# Recognizing a helix-and-loop surface on an FMN reductase-like protein

A surface that mixes exposed backbone, nonpolar patches and charges of both signs poses a difficult chemical problem: a binder must cover it closely while compensating the polar groups it strips of water. Here that surface belonged to an NADPH-dependent FMN reductase-like domain-containing protein from Chloroflexota, and the binder was a 63-residue minibinder. All structures were computer models, and every binding outcome was a prediction drawn from them rather than a measurement.

Target sequence: MKILAIVGSPRPKGNTSYLVDQALQEAAARGLETEKIILTKYRVNPCQGHENCASFSACKQADDVPMILDKFINADGIILGSPVYYYNMTAQMKAFVDRNYFLYTHGIPNKLFCAGLIVIGGGAGLEPATRALRRFVKLSADIPDDRIVTLTGYASKPGEVKSDPSLIEEARKLGARLADILTSARSPKSL

Starting binder: NEEEELFRHFLDQMQHALARAADPSLSPEDRRKAAEGAEVLARRASWAELRKRGLITESDTPN

Predicted structure:
């Protein structure tokens, strides 16, 4: 079983990416396959709203999103990691979210069973950003709240989370919880 | 209401999958995959409707 992490931070070595690494390392230690995509390392253009999208065999935009969507529909669990920019997810994450319109218009479901949300920022923006990501997860796969694991945290300076053992431990617990959810699904006799 | 929005979303997505399953310009394999996708989406729409009516809880929902 595989967990795909999508990181919306424009800073590949930033706080969000580091906490996602901690979660993925814990899931991998528990026997899961893991992959991390840092969106800013790829060509992820905003959706162009093509009126005839459903009639195209592939999106007309020749960027990296079709490959990312293929990984997305084949993952068993997802981690969405985003800093808070202006009370929401980053523009990078939102571009990926919006490109899911192709899957919608083509009636292509994913198989996600659980999700992790890692949302890092300062103050009032944490809750609305988390809610937006949760709503995307619900619309993608009808994942119940008891299979959505959320970490919110306060950090602003690059690398600041490396000196925060509480946030690191919570990121590891998020990875452990997702691994437990997925492994319990393979064992229907478990309570 | 969140369950009503989920129901409408999955129902609309299912309709897109059904249209592709019936599209003769697609390969038989692509039409079969679209039909399989429509089944997944139909179940998701059905579960959201049942939760909206209070007949099941969110924790009762399989994927």
């Amino acid at each position: 079983m595989k967990i795909l992490a999508i990181v919306g931070s424009p800073r590949p070595k930033g706080n969000t990416s580091y906490l996602v690494d901690q979660a993925l390392q814990e899931a991998a230690a528990r026997g899961l396959e893991t992959e991390k995509i840092i969106l800013t390392k790829y060509r992820v253009n905003p959706c162009q709203g093509h009126e005839n999208c459903a009639s195209f065999s592939a999106c007309k935009q020749a960027d990296d999103v079709p490959m990312i969507l293929d990984k997305f529909i084949n993952a068993d669990g997802i981690i969405l990691g985003s800093p808070v920019y202006y009370y929401n997810m980053t523009a990078q994450m939102k571009a990926f979210v919006d490109r899911n319109y192709f899957l919608y218009t083509h009636g292509i479901p994913n198989k996600l069973f659980c999700a992790g949300l890692i949302v890092i920022g300062g103050g009032a923006g944490l809750e609305p950003a988390t809610r937006a990501l949760r709503r995307f997860v619900k619309l993608s796969a009808d994942i119940p709240d008891d299979r959505i694991v959320t970490l919110t945290g306060y950090a602003s300076k690059p690398g600041e989370v490396k000196s925060d053992p509480s946030l690191i431990e919570e990121a590891r617990k998020l990875g452990a919880r997702l691994a437990d959810i997925l492994t319990s699904a393979r064992s229907p006799k478990s309570l | 209401n969140e369950e009503e929005e989920l129901f409408r979303h999955f129902l609309d997505q299912m309709q897109h999958a059904l249209a592709r399953a019936a599209d003769p310009s697609l390969s038989p394999e692509d039409r079969r995959k679209a039909a399989e996708g429509a089944e997944v989406l139909a179940r998701r729409a059905s579960w959201a409707e049942l939760r909206k009516r209070g007949l099941i809880t969110e924790s009762d929902t399989p994927n």

The binder's first helix lay along target residues Tyr104 to Gly107, Lys138 and Leu139. Its second helix faced the target's Pro109 and Asp142, and a terminal loop reached toward Pro144 and Phe113. Each step edited the best design so far, the incumbent, which stayed in place unless outranked.

## Step 1: E2D and E58L

With E2D and E58L, the design ranked worse. Glu2, in the first helix, had formed a salt bridge with target Arg134, which the shorter aspartate did not keep. In the terminal loop, Leu58 still touched target Pro144 but gave up glutamate's salt bridge to Lys138 and hydrogen bond to the Asp145 backbone.

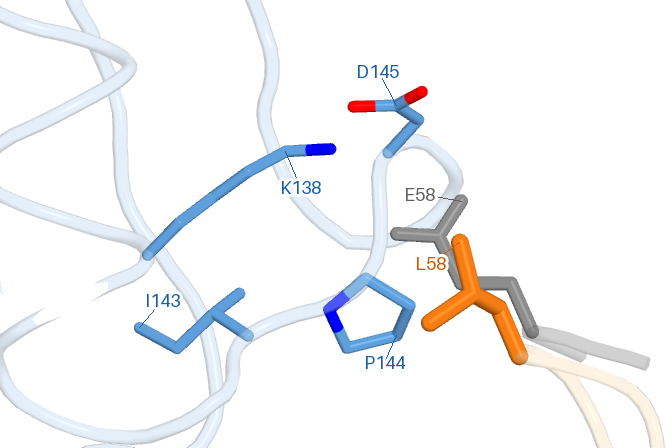
E58L near target Lys138, Pro144 and Asp145, with the old side chain gray, the new one orange and target residues blue. Here and below, any dashes link polar atoms that lie close in one sampled model; the text goes by what most predictions agree on, which may be fewer bonds.

## Step 2: E2S and R51H

E2S and R51H were predicted to weaken binding greatly. No reliable complex emerged. Serine lacks the charge that paired with target Arg134, while histidine, shorter and mostly neutral, is a poor substitute for the second helix's Arg51 opposite target Asp142.

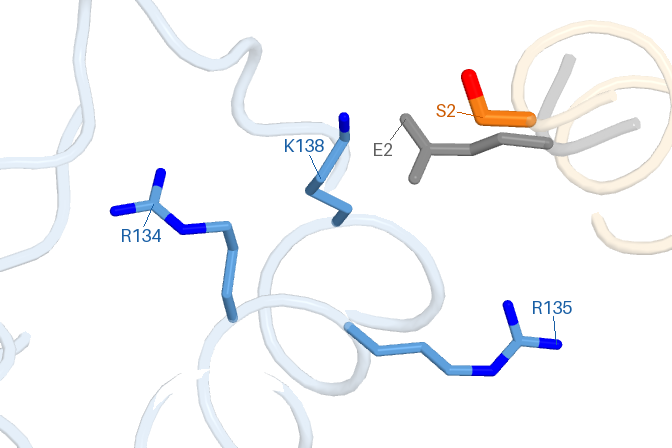
E2S beside target Arg134, Arg135 and Lys138.

## Step 3: Q13I and T61R

The pair Q13I and T61R ranked far lower. In the first helix, Ile13 retained contact with target Tyr104 and Gly107 but lost glutamine's hydrogen bonds to the Leu103 and Ile108 backbone. Arg61, in the loop, met target Phe113 but brought positive charge near Arg147. Binder Phe10 also parted from target Leu139, suggesting a wider disturbance.

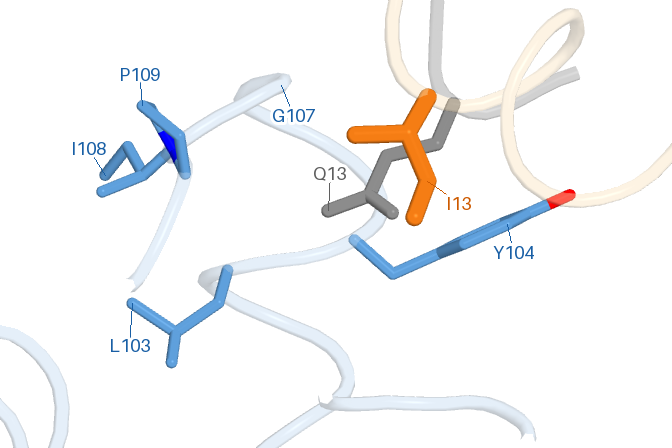
Q13I among target Leu103, Tyr104, Gly107 and Ile108.

## Step 4: E5D and A17N

A variant carrying E5D and A17N was predicted to bind much worse. Asp5 preserved the salt bridge to target Arg135, and Asn17 added hydrogen bonds to the Tyr104 and Gly107 backbone. However, binder Asp12 and His16 stopped packing against target Tyr104, so the larger residue at 17 may have displaced the first helix.

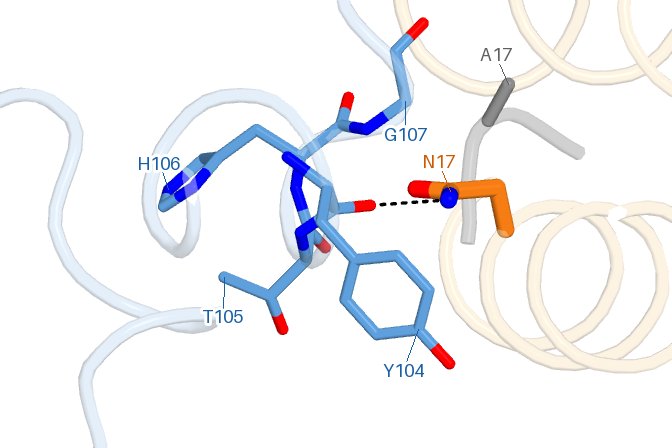
A17N next to target Tyr104 and Gly107.

## Step 5: G37V and V40L

Together, G37V and V40L ranked far worse. Both positions faced target Pro109 from the second helix, Gly37 grazing it and Val40 resting against it. The model could not place the variant confidently, perhaps because the added bulk crowded this approach.

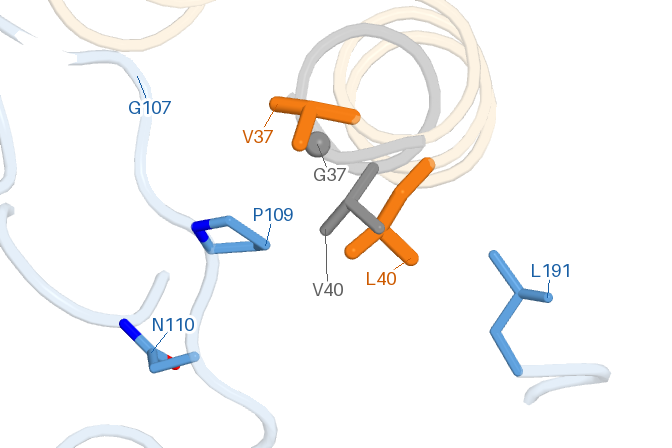
G37V and V40L near target Gly107 and Pro109.

## Step 6: E5Y, Q13D, R44G and E58Q

Combining E5Y, Q13D, R44G and E58Q was predicted to weaken binding severely. The binding geometry became uncertain. The edits removed the charges paired with target Arg135 and Lys138, put an acid near backbone carbonyls, and deleted the second helix's Arg44 side chain, which had hydrogen-bonded to the backbone of target Asn110 and Ser140. Their separate costs could not be resolved.

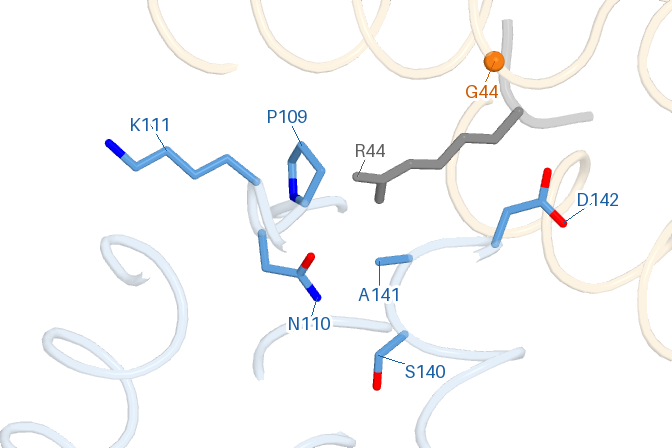
R44G, overlaid on the earlier pose, near target Asn110, Ser140 and Asp142.

## Step 7: Q13M and R44F

Q13M with R44F ranked much lower. Again there was no dependable pose. Neither new side chain could replace the original hydrogen bonds to the target's backbone, and phenylalanine presented a rigid ring where arginine had extended along target Ala141 and Asp142.

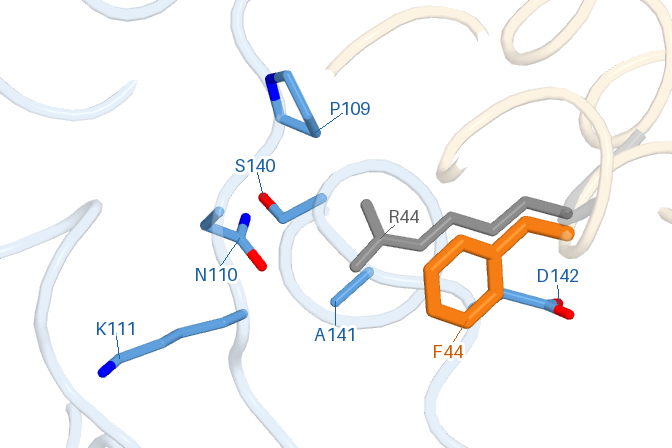
R44F, overlaid on the earlier pose, beside target Asn110, Ala141 and Asp142.

## Step 8: R44L and R51K

After R44L and R51K, the design was predicted to bind far worse. Its placement remained unresolved. Lys51 kept a positive charge that could suit target Asp142, but both edits removed a guanidinium group, which can donate hydrogen bonds in several directions.

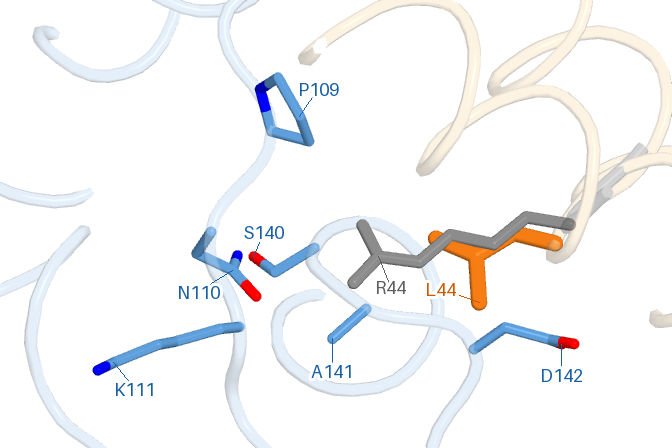
R44L, overlaid on the earlier pose, near target Asn110, Ser140 and Asp142.

## Step 9: E3D and H16N

E3D and H16N ranked better, and both were carried forward. Shortening Glu3 withdrew a negative charge from the vicinity of target Asp142. Further along the first helix, Asn16 stayed against target Thr105 and hydrogen-bonded to the backbone of Tyr104, whereas histidine had used that of Thr105. Less repulsion, a better-placed donor, or both may have helped.

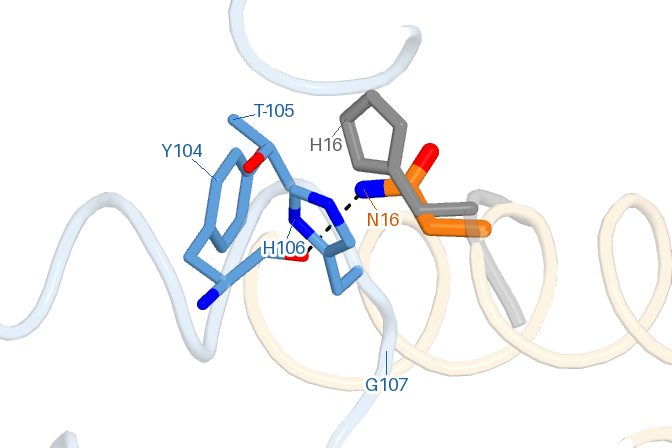
H16N alongside target Tyr104 and Thr105.

## Step 10: A17S and R44N

The design with A17S and R44N ranked far below the new incumbent. Ser17 gained a hydrogen bond to the target's Gly107 backbone, but Asn44 only brushed Ala141 and Asp142 and lost the bonds to Asn110 and Ser140. Polarity without arginine's reach seemed insufficient.

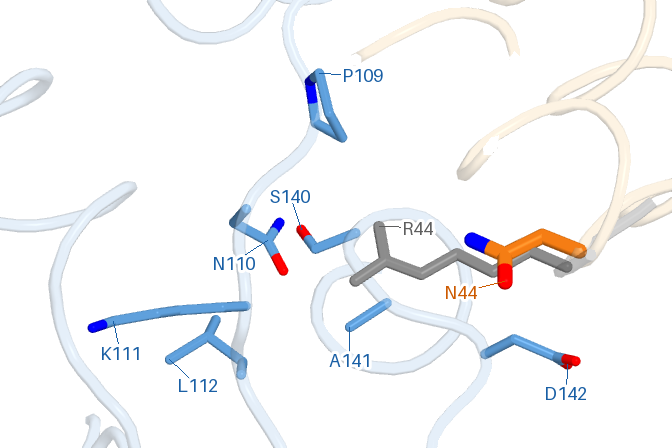
R44N near target Asn110, Ser140, Ala141 and Asp142.

## Step 11: F10V and R20G

F10V and R20G were predicted to weaken binding sharply. In the first helix, Phe10 had covered the target from Leu139 to Asp142, and Arg20 had leaned on His106. No convincing complex formed, plausibly because both packing surfaces shrank and glycine also destabilizes helices.

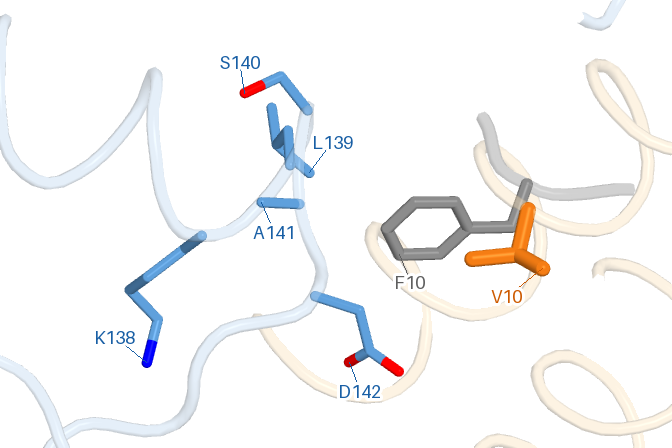
F10V opposite target Leu139, Ala141 and Asp142.

## Step 12: L6A and Q13Y

L6A and Q13Y left the ranking about the same and were not kept. Ala6 surrendered leucine's packing on target Lys138 and Leu139, while Tyr13 lay against Leu103, Tyr104, Gly107 and Ile108 and retained the Ile108 backbone hydrogen bond. A gain may have offset a loss, or both edits may have mattered little.

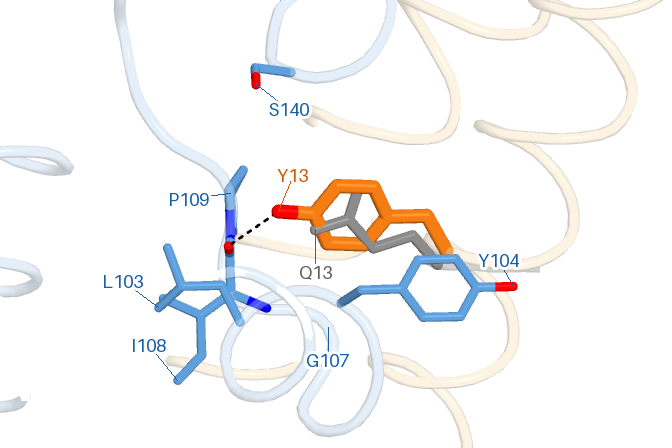
Q13Y among target Leu103, Tyr104, Gly107 and Ile108.

## Step 13: Q13M and S59N

Q13M and S59N were predicted to strengthen binding, giving a new incumbent. Met13 packed against target Tyr104 and Gly107 without glutamine's hydrogen bonds, and Asn59, in the loop, only skimmed target Asp146. These contacts did not readily explain the gain, although flexible methionine may fit better than branched isoleucine. The result also pointed to R44F as the likelier liability in step 7.

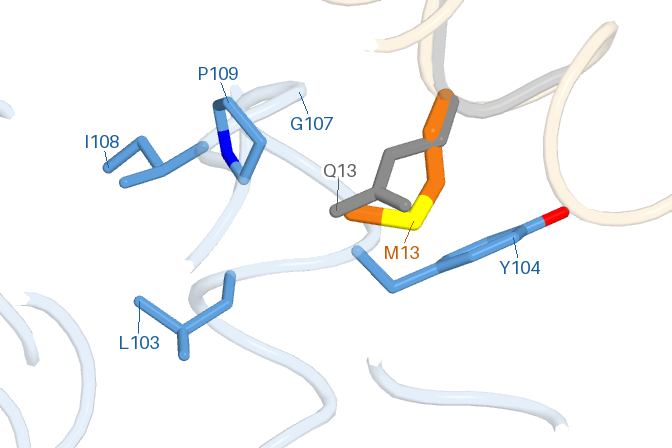
Q13M beside target Tyr104 and Gly107.

## Step 14: G37A and S46A

With G37A and S46A, the ranking was essentially unchanged, and the incumbent stood. Ala37 made fuller contact with target Pro109, while position 46, also in the second helix, made no lasting target contact before or after. There was apparently room for a methyl group at 37.

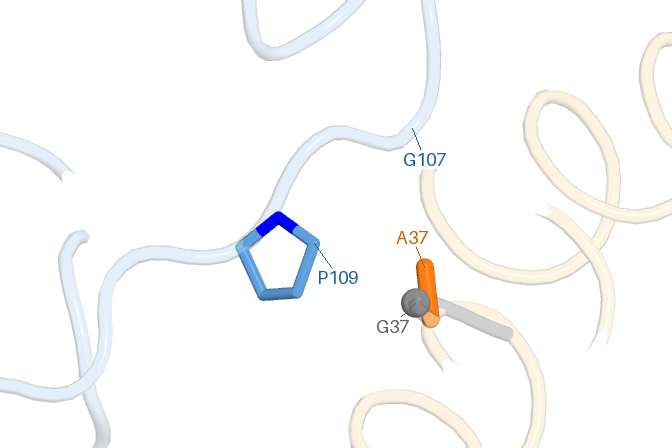
G37A near target Gly107 and Pro109.

## Step 15: R44L and E58D

The combination of R44L and E58D ranked much worse. Leu44 could not hydrogen-bond to the target's Asn110 and Ser140 backbone and scarcely reached Asp142. Asp58 stayed on target Pro144 but lost the links to Lys138 and Asp145, so both edits cost polar contacts.

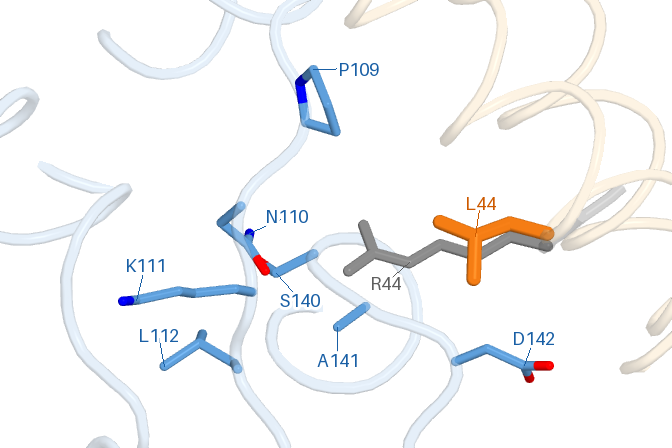
R44L near target Asn110, Ser140 and Asp142.

## Step 16: A17N and G37Q

Introducing A17N and G37Q was predicted to weaken binding greatly. Asn17 hydrogen-bonded to the target's Gly107 backbone, and Gln37 packed against Ile108 and Pro109. Elsewhere, binder Glu2, Leu6 and Phe10 lost contacts with target Arg134, Lys138 and Leu139, respectively, suggesting that the larger side chains shifted the binder.

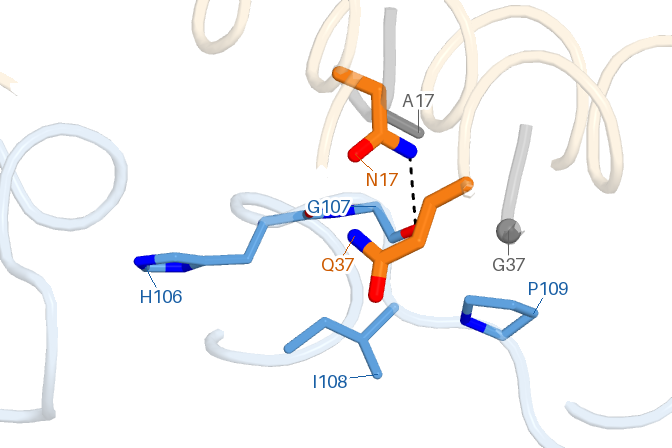
A17N and G37Q around target Gly107, Ile108 and Pro109.

## Step 17: E2D, F10N, A17Y and N59E

E2D, F10N, A17Y and N59E together ranked far lower. With no trustworthy pose, the causes could only be inferred. The edits shortened the acid paired with target Arg134 and Arg135, removed the ring covering Leu139, added bulk against Gly107 and placed a negative charge near Asp146.

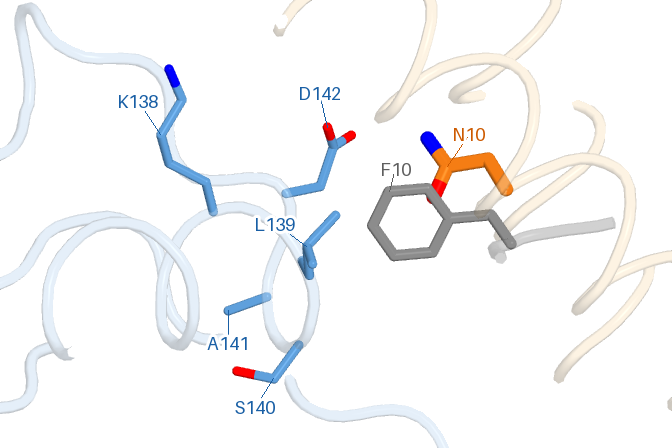
F10N opposite target Leu139, Ala141 and Asp142.

## Step 18: G37A, L41N, W47Y and D60E

The variant with G37A, L41N, W47Y and D60E ranked higher, and all were retained. In the second helix, Ala37 packed against target Pro109, and Asn41 exchanged leucine's nonpolar contacts for a hydrogen bond to the Gly107 backbone. Tyr47, like tryptophan, only grazed target Asp142, and Glu60 made no steady contact.

The terminal loop rearranged: binder Glu58 left target Lys138 and Pro144, while Asn59 and Thr61 settled against Asp146 and Asp142. Binder Arg44 kept its bond to target Asn110 but lost that to Ser140. Asn41 was a plausible contributor to the gain, though its effect was not isolated.

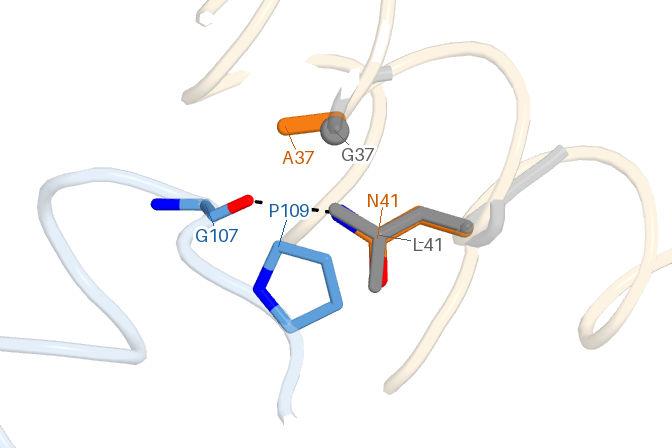
L41N and G37A beside target Gly107 and Pro109.

## What the target asks of a binder

The step 18 design was the best overall, ranking far above the start with a confidently modeled interface. It carried E3D, Q13M, H16N, G37A, L41N, W47Y, S59N and D60E.

Final binder: NEDEELFRHFLDMMQNALARAADPSLSPEDRRKAAEAAEVNARRASYAELRKRGLITENETPN

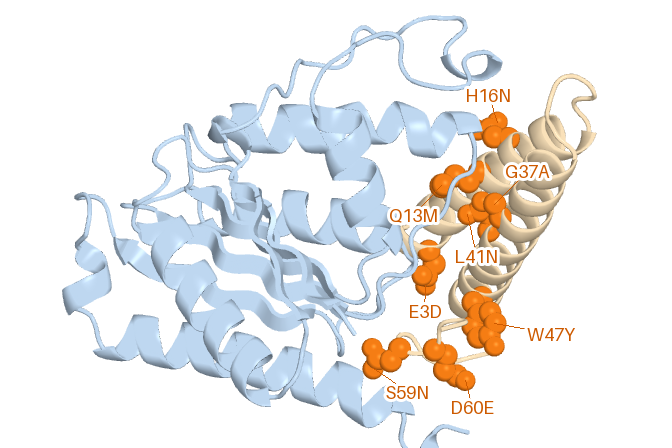
The final complex, with the target pale blue, the binder pale orange and side chains that differ from the start as orange spheres.

Because edits always came in groups, each positional preference remained an inference. On the binder's first helix, the predictions favored Phe10 over target Leu139 and Ala141, Met13 against Tyr104, and Asn16 bonding to the Tyr104 backbone. Acids at 2 and 5 complemented target Arg134 and Arg135, with glutamate's length apparently needed at 2. On the second helix, they favored Asn41 at the target's Gly107 backbone, Arg51 opposite Asp142, and especially the long donor Arg44 reaching Asn110.

The predictions argued against replacing Arg44, shrinking Phe10, or bringing like charges near target Asp142 and Arg147. They also favored small side chains facing target Gly107 and Pro109: alanine at binder position 17 and glycine or alanine at 37. Every variant with anything larger there ranked far worse, even when it gained a hydrogen bond.